Antibody Fv variants against the bacterial RNA-binding protein YhbY

Target: MQLAGFQRKHLKGLAHGLKPIVFVGKEGLTDPVHDAVEEALLGHELIKVRFLDFKDQRKDLAEKLAKKSQSALVGMIGHLAILYRPHPEPEHRRVELPTKKDKKEKKKDK

Starting Fv, numbered sequentially along its heavy (H:) and light (L:) chains: VH: DVKLQESGGGLVQPGGSLKLSCAASGFTLSSGANSWVRQTPEKRLEWVAYINYSGDRTYYPDTVKGRFTISRDNAKNTLYLQMNSLKEDTAMYYCARKQYTYDYNIYDSVWGAGTTVTVSS VL: DIQMTQSPSSLSASLGGKVTITCKASQDIHELLAWYQHKPGKGPRLLIHYADNLQPGIPSRFSGSGSGRDYSFSISNLEPEDIATYYCLQNVLYRTFGGGTKLEIK

The predicted pose of the binder on its target:
Amino acid sequence: MQLAGFQRKHLKGLAHGLKPIVFVGKEGLTDPVHDAVEEALLGHELIKVRFLDFKDQRKDLAEKLAKKSQSALVGMIGHLAILYRPHPEPEHRRVELPTKKDKKEKKKDK
Amino acid sequence: DVKLQESGGGLVQPGGSLKLSCAASGFTLSSGANSWVRQTPEKRLEWVAYINYSGDRTYYPDTVKGRFTISRDNAKNTLYLQMNSLKEDTAMYYCARKQYTYDYNIYDSVWGAGTTVTVSS
Amino acid sequence: DIQMTQSPSSLSASLGGKVTITCKASQDIHELLAWYQHKPGKGPRLLIHYADNLQPGIPSRFSGSGSGRDYSFSISNLEPEDIATYYCLQNVLYRTFGGGTKLEIK
Repeated sequence: MQLAGFQRKHLKGLAHGLKPIVFVGKEGLTDPVHDAVEEALLGHELIKVRFLDFKDQRKDLAEKLAKKSQSALVGMIGHLAILYRPHPEPEHRRVELPTKKDKKEKKKDK
Repeated sequence: DVKLQESGGGLVQPGGSLKLSCAASGFTLSSGANSWVRQTPEKRLEWVAYINYSGDRTYYPDTVKGRFTISRDNAKNTLYLQMNSLKEDTAMYYCARKQYTYDYNIYDSVWGAGTTVTVSS
Repeated sequence: DIQMTQSPSSLSASLGGKVTITCKASQDIHELLAWYQHKPGKGPRLLIHYADNLQPGIPSRFSGSGSGRDYSFSISNLEPEDIATYYCLQNVLYRTFGGGTKLEIK
């Protein structure tokens, strides 16, 4: 999933106050972790994942999580990864992206 | 109104089998994960089964793994627990799931009133 | 696996009083702790999630706190409907309930 720079900045702002709700322990990216990410994205669309271990590998692991969940890695803050995926059904979406981006993309689709 | 209702409990002999049902109303079970939790006669709460949102992965504690099977019928909006080779499994059995909220709750907040399973000779 | 040591196992207190229940985890659970109330004939009721977040509709006389391995749950201004068994639950590595605390009110 690709995000424009202003969309990434917007999502980072929204994520600032969120608590992490998915935790990756020393066993790494297990099936239960992938299930937790999928459920969290379906319920909240924008989430934080906390790595309880792994020092130099966190970004690579976060990129693998994003790829598997078909989400965007919005950014890293220390031990936290910010993931975003809008709900597949538009009527169930809760996170709003900037309206200027919508107008800009509507203009490009002409 | 979000509601869960368990049924199918009863008296069963050791080594026997029993299938519990949990009917959901006011929401769609497949919109998220579902769980079974039991309360033992010693008043301990124990998680015993979990099914993910898609139904393609299930998880069990070692105490019941291989004997219990959680499943979900999306057309009937009903969760099941098949219990085989029953032994020290006397308990009140609850079905549970998370309700969507803004507060990032990850814990089960919708519970049924339970159904009793008694394993005795 | 993560063990939860809940204490005390039972309490008796006066109406209008305050009680505190504790849970200690065998390892850091990063505030991923919930508190449940359970009454006979009913399903468990989620009171607090993420250690200190009150569920909608739960009175503010219920509170939670803690971090790392050490967590507390308190009820102030006790009322007769608070007679119940209370449980903590951790959800970092497979779900583990505390042993429960039976609260009685004089």

All structures and binding effects here were predicted by a model, and none is an experimental finding.

Variant 1, H:p.Tyr102Gly, was predicted to leave the interaction with the target essentially alone. The CDR-H3 tyrosine had made no steady contact, and glycine only grazed target Arg94, so the ring seemed dispensable. The starting design remained the current lead.

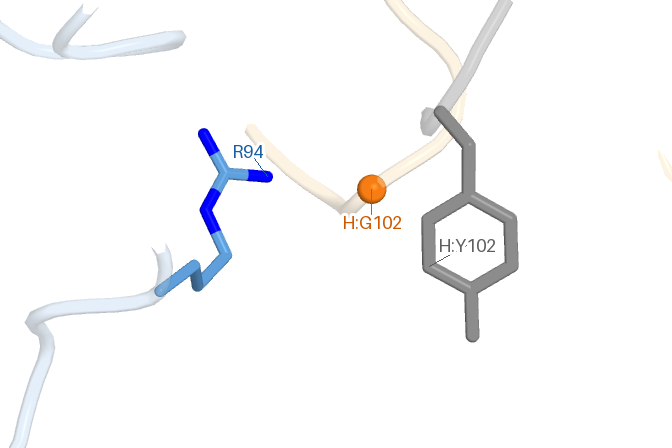
H:p.Tyr102Gly near target Arg94, with the old side chain in gray, the new in orange and target residues in blue. In every panel, a dashed line is a polar contact in that particular model; the discussion ignores those that don't recur across predictions.

Compared with the current lead, variant 2, carrying H:p.Ala33Thr, H:p.Tyr100Trp, H:p.Tyr102Gly and L:p.Val92Leu, showed a gain in predicted affinity. H:Ala33 had bonded to target Glu39 through its backbone; threonine both hydrogen-bonded and packed there. H:Tyr100 had rested on target Gly43, while the broader tryptophan also covered Leu42, His87 and His92. L:Leu92 reached target Phe23, with which valine had no steady contact, and H:Gly102 again brushed Arg94. Added packing probably helped, though no single mutation could be credited. All four were carried forward.

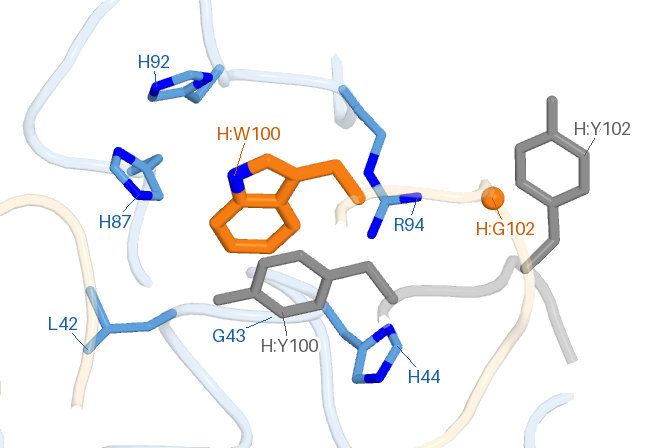
H:p.Tyr100Trp and H:p.Tyr102Gly with target Leu42, Gly43, His44, His87, His92 and Arg94.

The predicted effect of H:p.Tyr50Trp, variant 3, was positive. Both rings at this CDR-H2 position packed against Asp35 and Glu39 on a target helix, but tryptophan added a hydrogen bond to Glu39, and nearby H:Asn52 gained one to Glu38. An indole NH suits a carboxylate, which may explain the gain. This became the current lead.

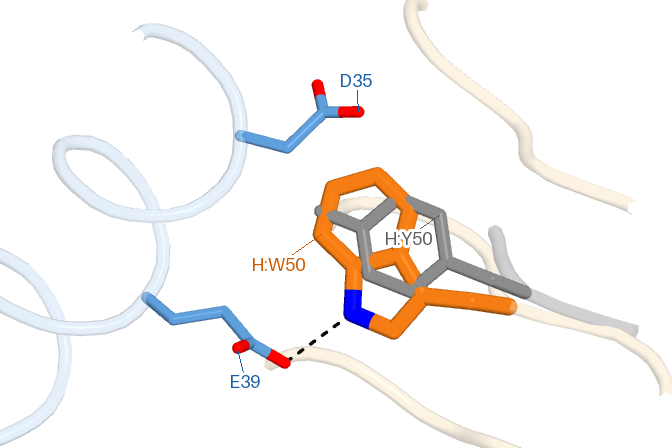
H:p.Tyr50Trp with target Asp35 and Glu39.

In variant 4, H:p.Arg57Lys and H:p.Ile106Thr were predicted to weaken the interaction. H:Arg57 had formed salt bridges with target Asp31 and Asp35, whereas lysine, lacking the broad guanidinium group, held only Asp35. H:Thr106 kept isoleucine's contact with target Ile21 but not His44. Either loss could have mattered, and the pair was dropped.

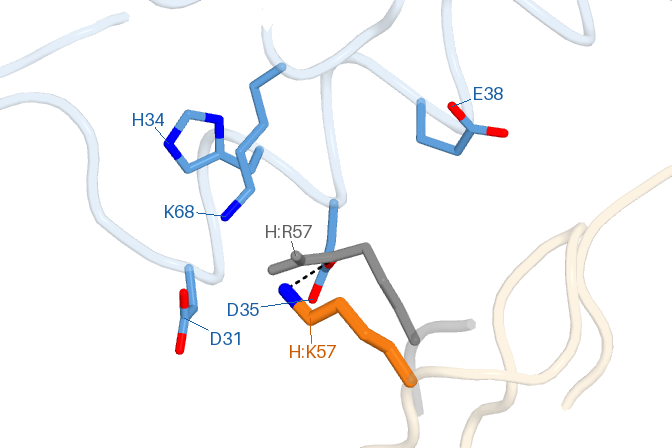
H:p.Arg57Lys with target Asp31, His34, Asp35, Glu38 and Lys68.

Against the current lead, variant 5, with H:p.Trp50Tyr and H:p.Lys98Met, showed no real change in predicted affinity. Tyrosine gave up the hydrogen bond to target Glu39, and neutral methionine gave up the salt bridge to it. New light-chain contacts with target Lys19, Pro20 and Pro32 may have compensated. Neither mutation was kept.

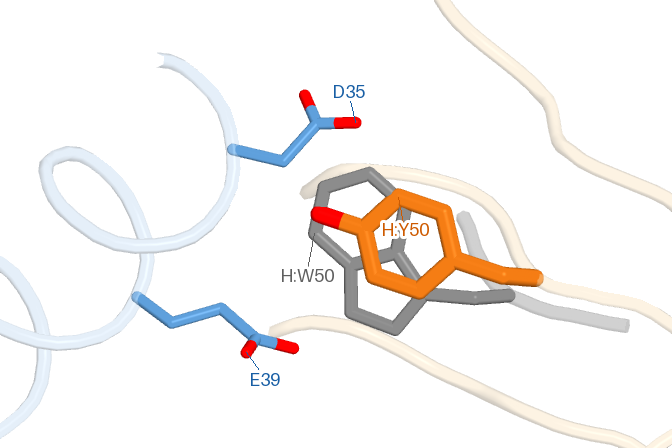
H:p.Trp50Tyr with target Asp35 and Glu39.

The modelled effect of variant 6, H:p.Ile106Thr with L:p.Tyr50Trp, was positive. Threonine again touched target Ile21 without His44. In CDR-L2, tyrosine had packed only on Ile21, while tryptophan extended to Lys19, whose long aliphatic stem can lie against a ring. L:Leu93 also picked up target Pro32. The wider ring was a plausible contributor, though it was not tested alone. Both mutations entered the current lead.

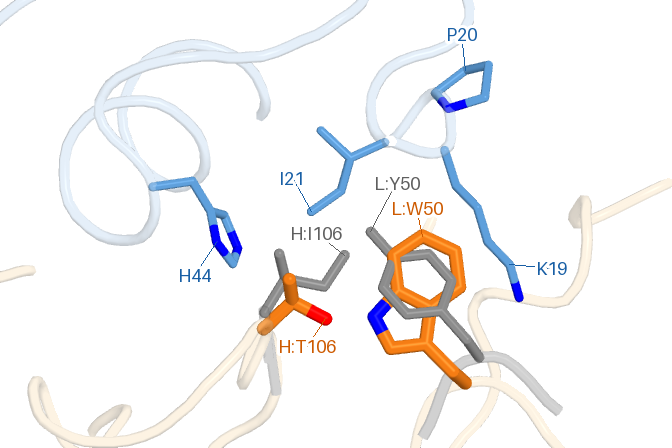
L:p.Tyr50Trp and H:p.Ile106Thr with target Lys19, Pro20, Ile21 and His44.

H:p.Asn52Arg and H:p.Arg57Tyr, variant 7, were predicted to weaken the interaction greatly. H:Arg52 replaced asparagine's hydrogen bond to target Glu38 with a salt bridge, but H:Tyr57 made no steady contact, forfeiting the bridges to Asp31 and Asp35. H:Lys98 also lost Glu39. Moving the positive charge along CDR-H2 apparently served this acidic patch poorly.

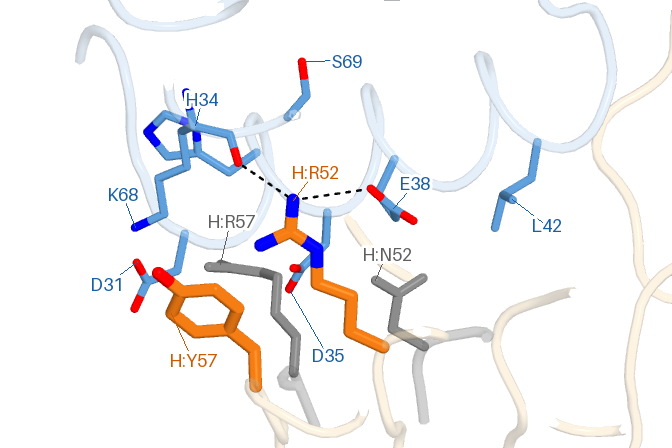
H:p.Arg57Tyr and H:p.Asn52Arg with target Asp31, His34, Asp35, Glu38, Leu42, Lys68 and Ser69.

Relative to the current lead, variant 8, carrying H:p.Ser30Ala and L:p.Leu92Phe, had about the same predicted affinity. The serine had only skimmed target Glu89, so alanine had little to lose. Phenylalanine packed on target Phe23 as leucine had, suggesting that either hydrophobic side chain would serve. The current lead stood.

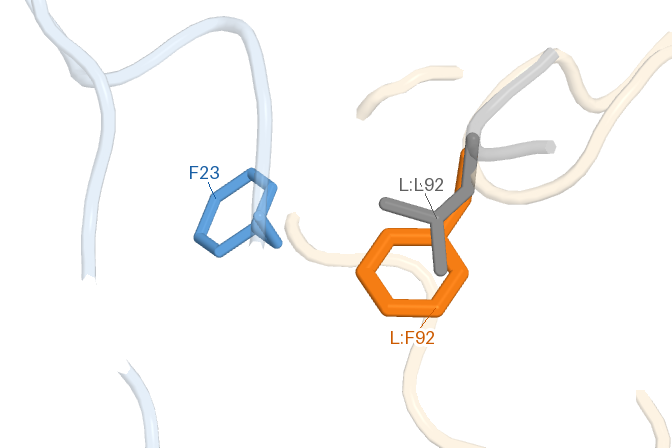
L:p.Leu92Phe with target Phe23.

The computed effect of H:p.Asn52Arg with L:p.Tyr94Met, variant 9, was strongly negative. H:Arg52 again bridged to target Glu38, while H:Thr33 lost its hydrogen bond to Glu39. In CDR-L3, tyrosine had packed on target Pro32 and Asp35 and hydrogen-bonded to the latter. Methionine, with no hydroxyl to offer, retained only Pro32.

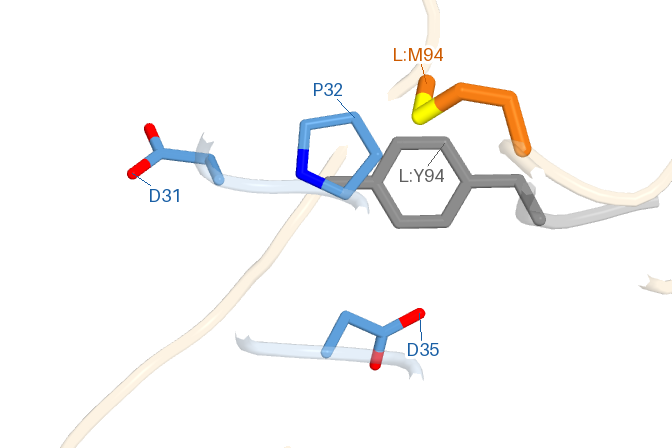
L:p.Tyr94Met with target Asp31, Pro32 and Asp35.

Variant 10 combined H:p.Ser31Asp, H:p.Trp50Tyr, H:p.Arg57Tyr and H:p.Trp100Tyr, and was predicted to weaken the interaction sharply. H:Asp31 traded serine's backbone bond to target His87 for a hydrogen bond to His92. All three tyrosines made only glancing contact, giving up the H:Trp50 bond to Glu39, the H:Arg57 salt bridges and the H:Trp100 packing on His92. The blame could not be divided among them.

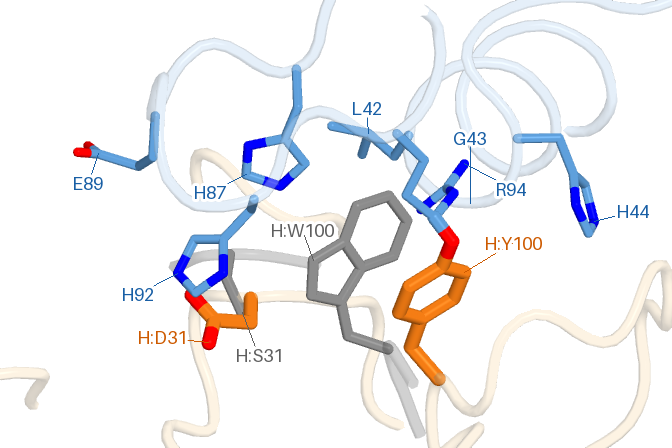
H:p.Trp100Tyr and H:p.Ser31Asp with target Leu42, Gly43, His44, His87, Glu89, His92 and Arg94.

Compared with the current lead, variant 11, with H:p.Arg57His, H:p.Tyr104His, L:p.His30Met and L:p.Trp50Tyr, showed a large loss of predicted affinity. H:His57, shorter and mostly uncharged, made neither salt bridge, and H:His104 kept target His44 but lost Leu18. The light-chain replacements preserved their packing, and L:Tyr50 added a bond to the backbone of target Pro20, so the contacts pointed toward the heavy chain without proving it responsible.

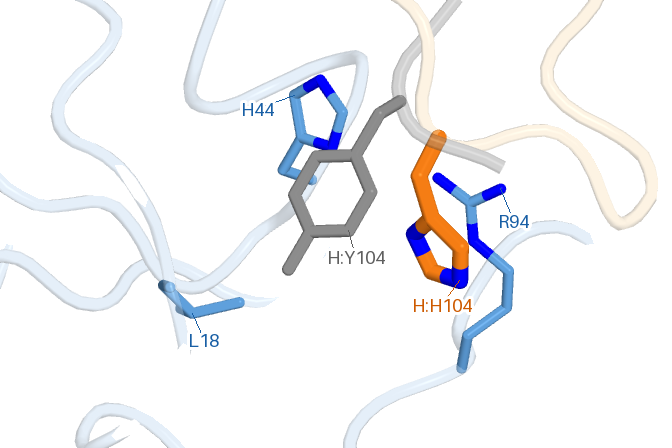
H:p.Tyr104His with target Leu18, His44 and Arg94.

For variant 12, the predicted effect of H:p.Ser31Asn, H:p.Asn105Val, H:p.Thr106Ile and L:p.Tyr94Asp was strongly negative. The pose shifted, H:Asn31 lost the bond to target His87, and H:Trp50 lost Glu39. H:Val105 and H:Ile106 made much the same contacts as their predecessors. L:Asp94 had no steady partner, perhaps because a short acid could neither cover target Pro32 nor sit comfortably beside Asp35.

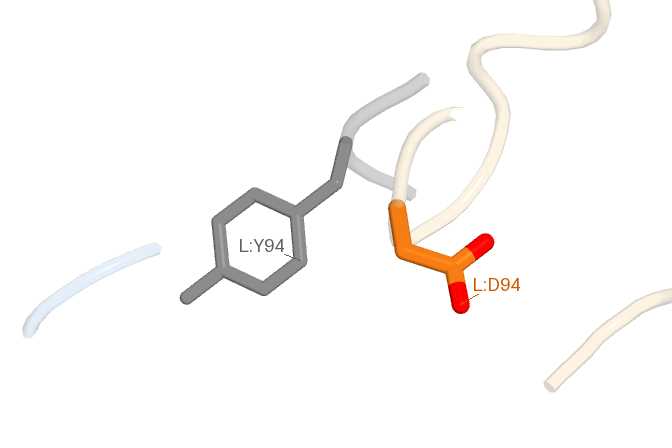
L:p.Tyr94Asp, with the old binder laid onto the new pose and no target residue close enough to draw.

H:p.Ser31Trp, variant 13, was predicted to leave the interaction about as it was. Tryptophan kept the backbone bond to target His87 and added packing on His87, Glu89 and His92. Elsewhere, H:Tyr104 gained contacts while H:Lys98 and H:Thr106 lost theirs. CDR-H1 evidently had room for a large ring, but it brought no net benefit and was not kept.

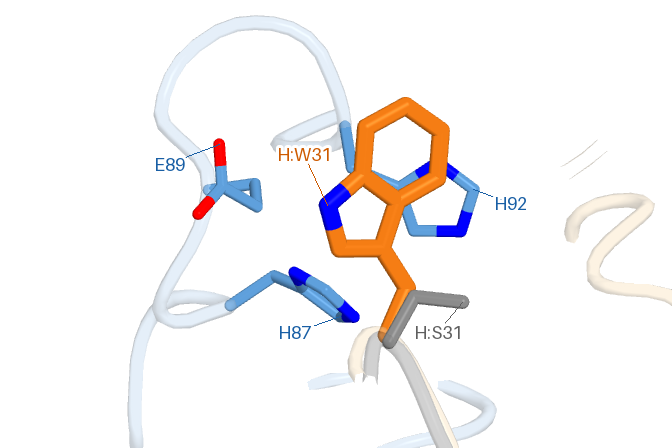
H:p.Ser31Trp with target His87, Glu89 and His92.

Against the current lead, variant 14, carrying H:p.Ser31Asp, H:p.Gly102Asp, H:p.Asp103Ser and L:p.His30Arg, lost a great deal of predicted affinity. H:Asp31 kept its bond to target His87 but lay near Glu89, and L:Arg30 kept its packing but lay near target Arg50. H:Asp102 lost glycine's backbone bond to target Arg94, which position 103 only brushed before and after. The two like-charge pairings may have contributed.

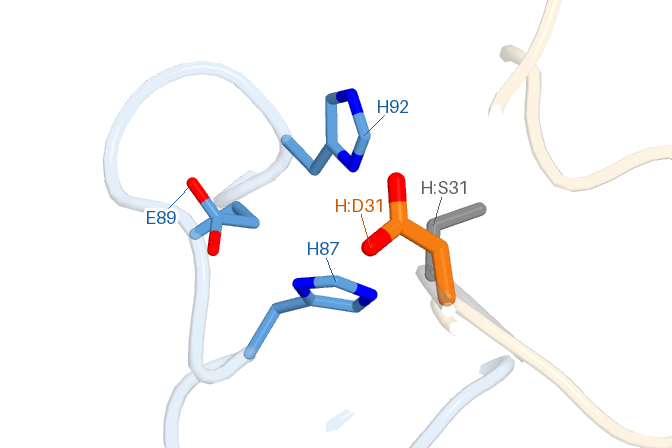
H:p.Ser31Asp with target His87, Glu89 and His92.

The predicted effect of L:p.His30Gln, variant 15, was strongly negative. The CDR-L1 histidine had packed on target Phe23 and Leu52. With glutamine, the model could not place the binder reliably, so the new contacts were unknown. A flat ring may suit this hydrophobic patch better than a flexible amide.

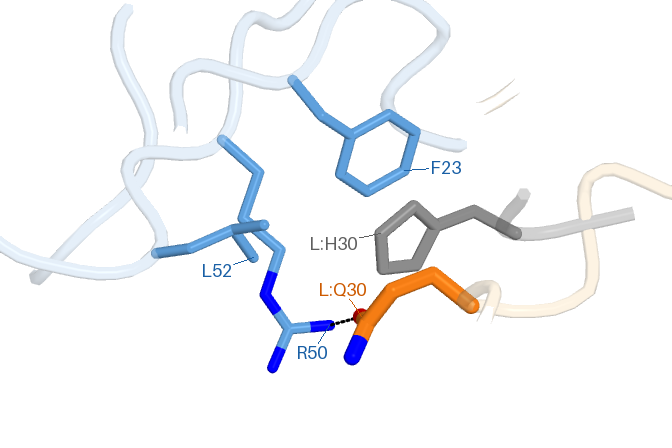
L:p.His30Gln with target Phe23, Arg50 and Leu52.

On its own in variant 16, H:p.Asn52Arg was predicted to weaken the interaction. Arginine still packed on target Glu38 but exchanged the hydrogen bond there for a salt bridge to Asp35, while H:Thr33 lost its bond to Glu39 and H:Trp100 left His92. The longer side chain may have disturbed the fit. The loss was smaller than in variants 7 and 9, suggesting that the accompanying mutations there had added to the damage.

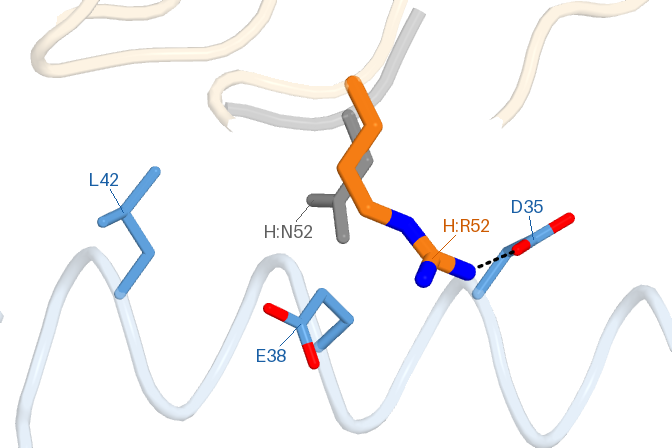
H:p.Asn52Arg with target Asp35, Glu38 and Leu42.

Compared with the current lead, variant 17, H:p.Tyr53Glu, showed a loss of predicted affinity. Tyrosine had packed on target Leu42 and Pro88, whereas glutamate kept only Leu42, and neighboring H:Asn52 lost Glu38. An acid was probably a poor substitute for a ring on this nonpolar surface beside an acidic helix.

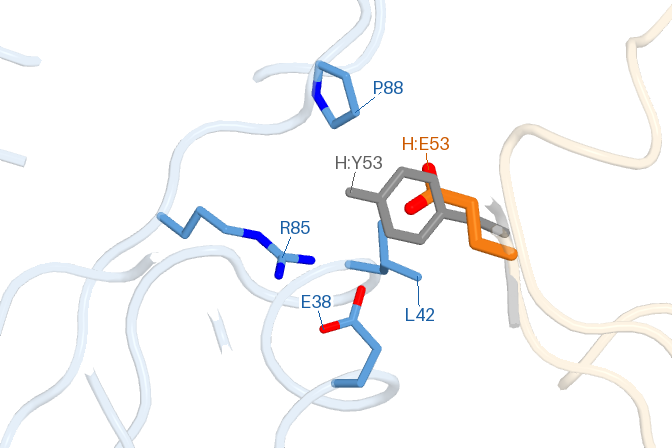
H:p.Tyr53Glu with target Glu38, Leu42, Arg85 and Pro88.

The modelled effect of variant 18, H:p.Ser30Arg with H:p.Trp100Asn, was neutral. H:Arg30 formed a salt bridge with target Glu89, which serine had hardly reached, while the small H:Asn100 gave up tryptophan's packing on His92. The two changes may have offset each other, and neither was kept.

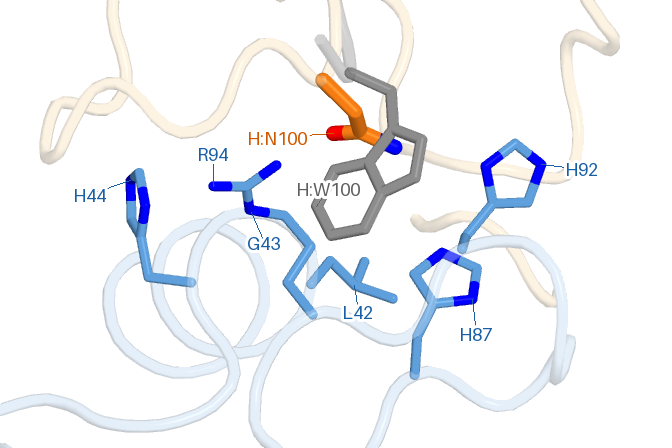
H:p.Trp100Asn with target Leu42, Gly43, His44, His87, His92 and Arg94.

Variant 6 was the best overall, with a confidently modelled interface and much stronger predicted binding than the start. It carried H:p.Ala33Thr, H:p.Tyr50Trp, H:p.Tyr100Trp, H:p.Tyr102Gly, H:p.Ile106Thr, L:p.Tyr50Trp and L:p.Val92Leu.

Final sequence: VH: DVKLQESGGGLVQPGGSLKLSCAASGFTLSSGTNSWVRQTPEKRLEWVAWINYSGDRTYYPDTVKGRFTISRDNAKNTLYLQMNSLKEDTAMYYCARKQWTGDYNTYDSVWGAGTTVTVSS VL: DIQMTQSPSSLSASLGGKVTITCKASQDIHELLAWYQHKPGKGPRLLIHWADNLQPGIPSRFSGSGSGRDYSFSISNLEPEDIATYYCLQNLLYRTFGGGTKLEIK

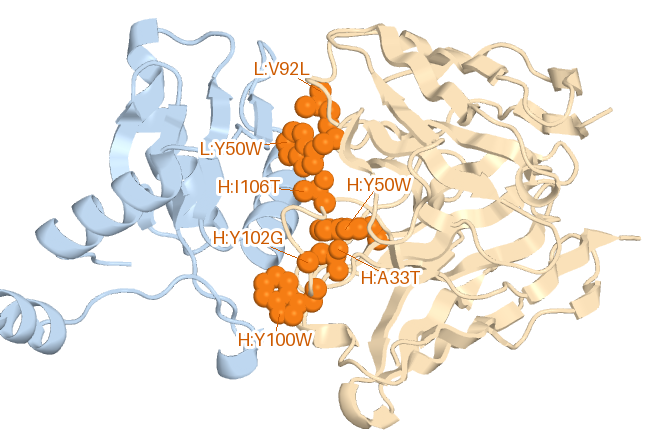
The final complex, with the target in pale blue, the binder in pale orange and side chains that differ from the start as orange spheres.

Overall, the predictions favored hydrogen-bond donors and well-placed positive charge against the target's acidic helix: H:Arg57 spanning Asp31 and Asp35, L:Tyr94 at Asp35, the compact H:Asn52 at Glu38, and H:Thr33 and H:Trp50 at Glu39. Around it, they favored rings and hydrophobic side chains: L:His30 on target Phe23 and Leu52, leucine or phenylalanine at L:92 on Phe23, L:Trp50 on Lys19 and Ile21, H:Tyr53 on Leu42 and Pro88, and H:Tyr104 on Leu18 and His44. H:Trp100 and the H:Lys98 salt bridge appeared more negotiable.

Single mutations argued against glutamine at L:30, arginine at H:52 and glutamate at H:53. Combined mutations suggested, less directly, avoiding any replacement of H:Arg57 or L:Tyr94, and avoiding like charges beside target Glu89 or Arg50. An extra salt bridge or a larger ring did not by itself ensure better predicted binding.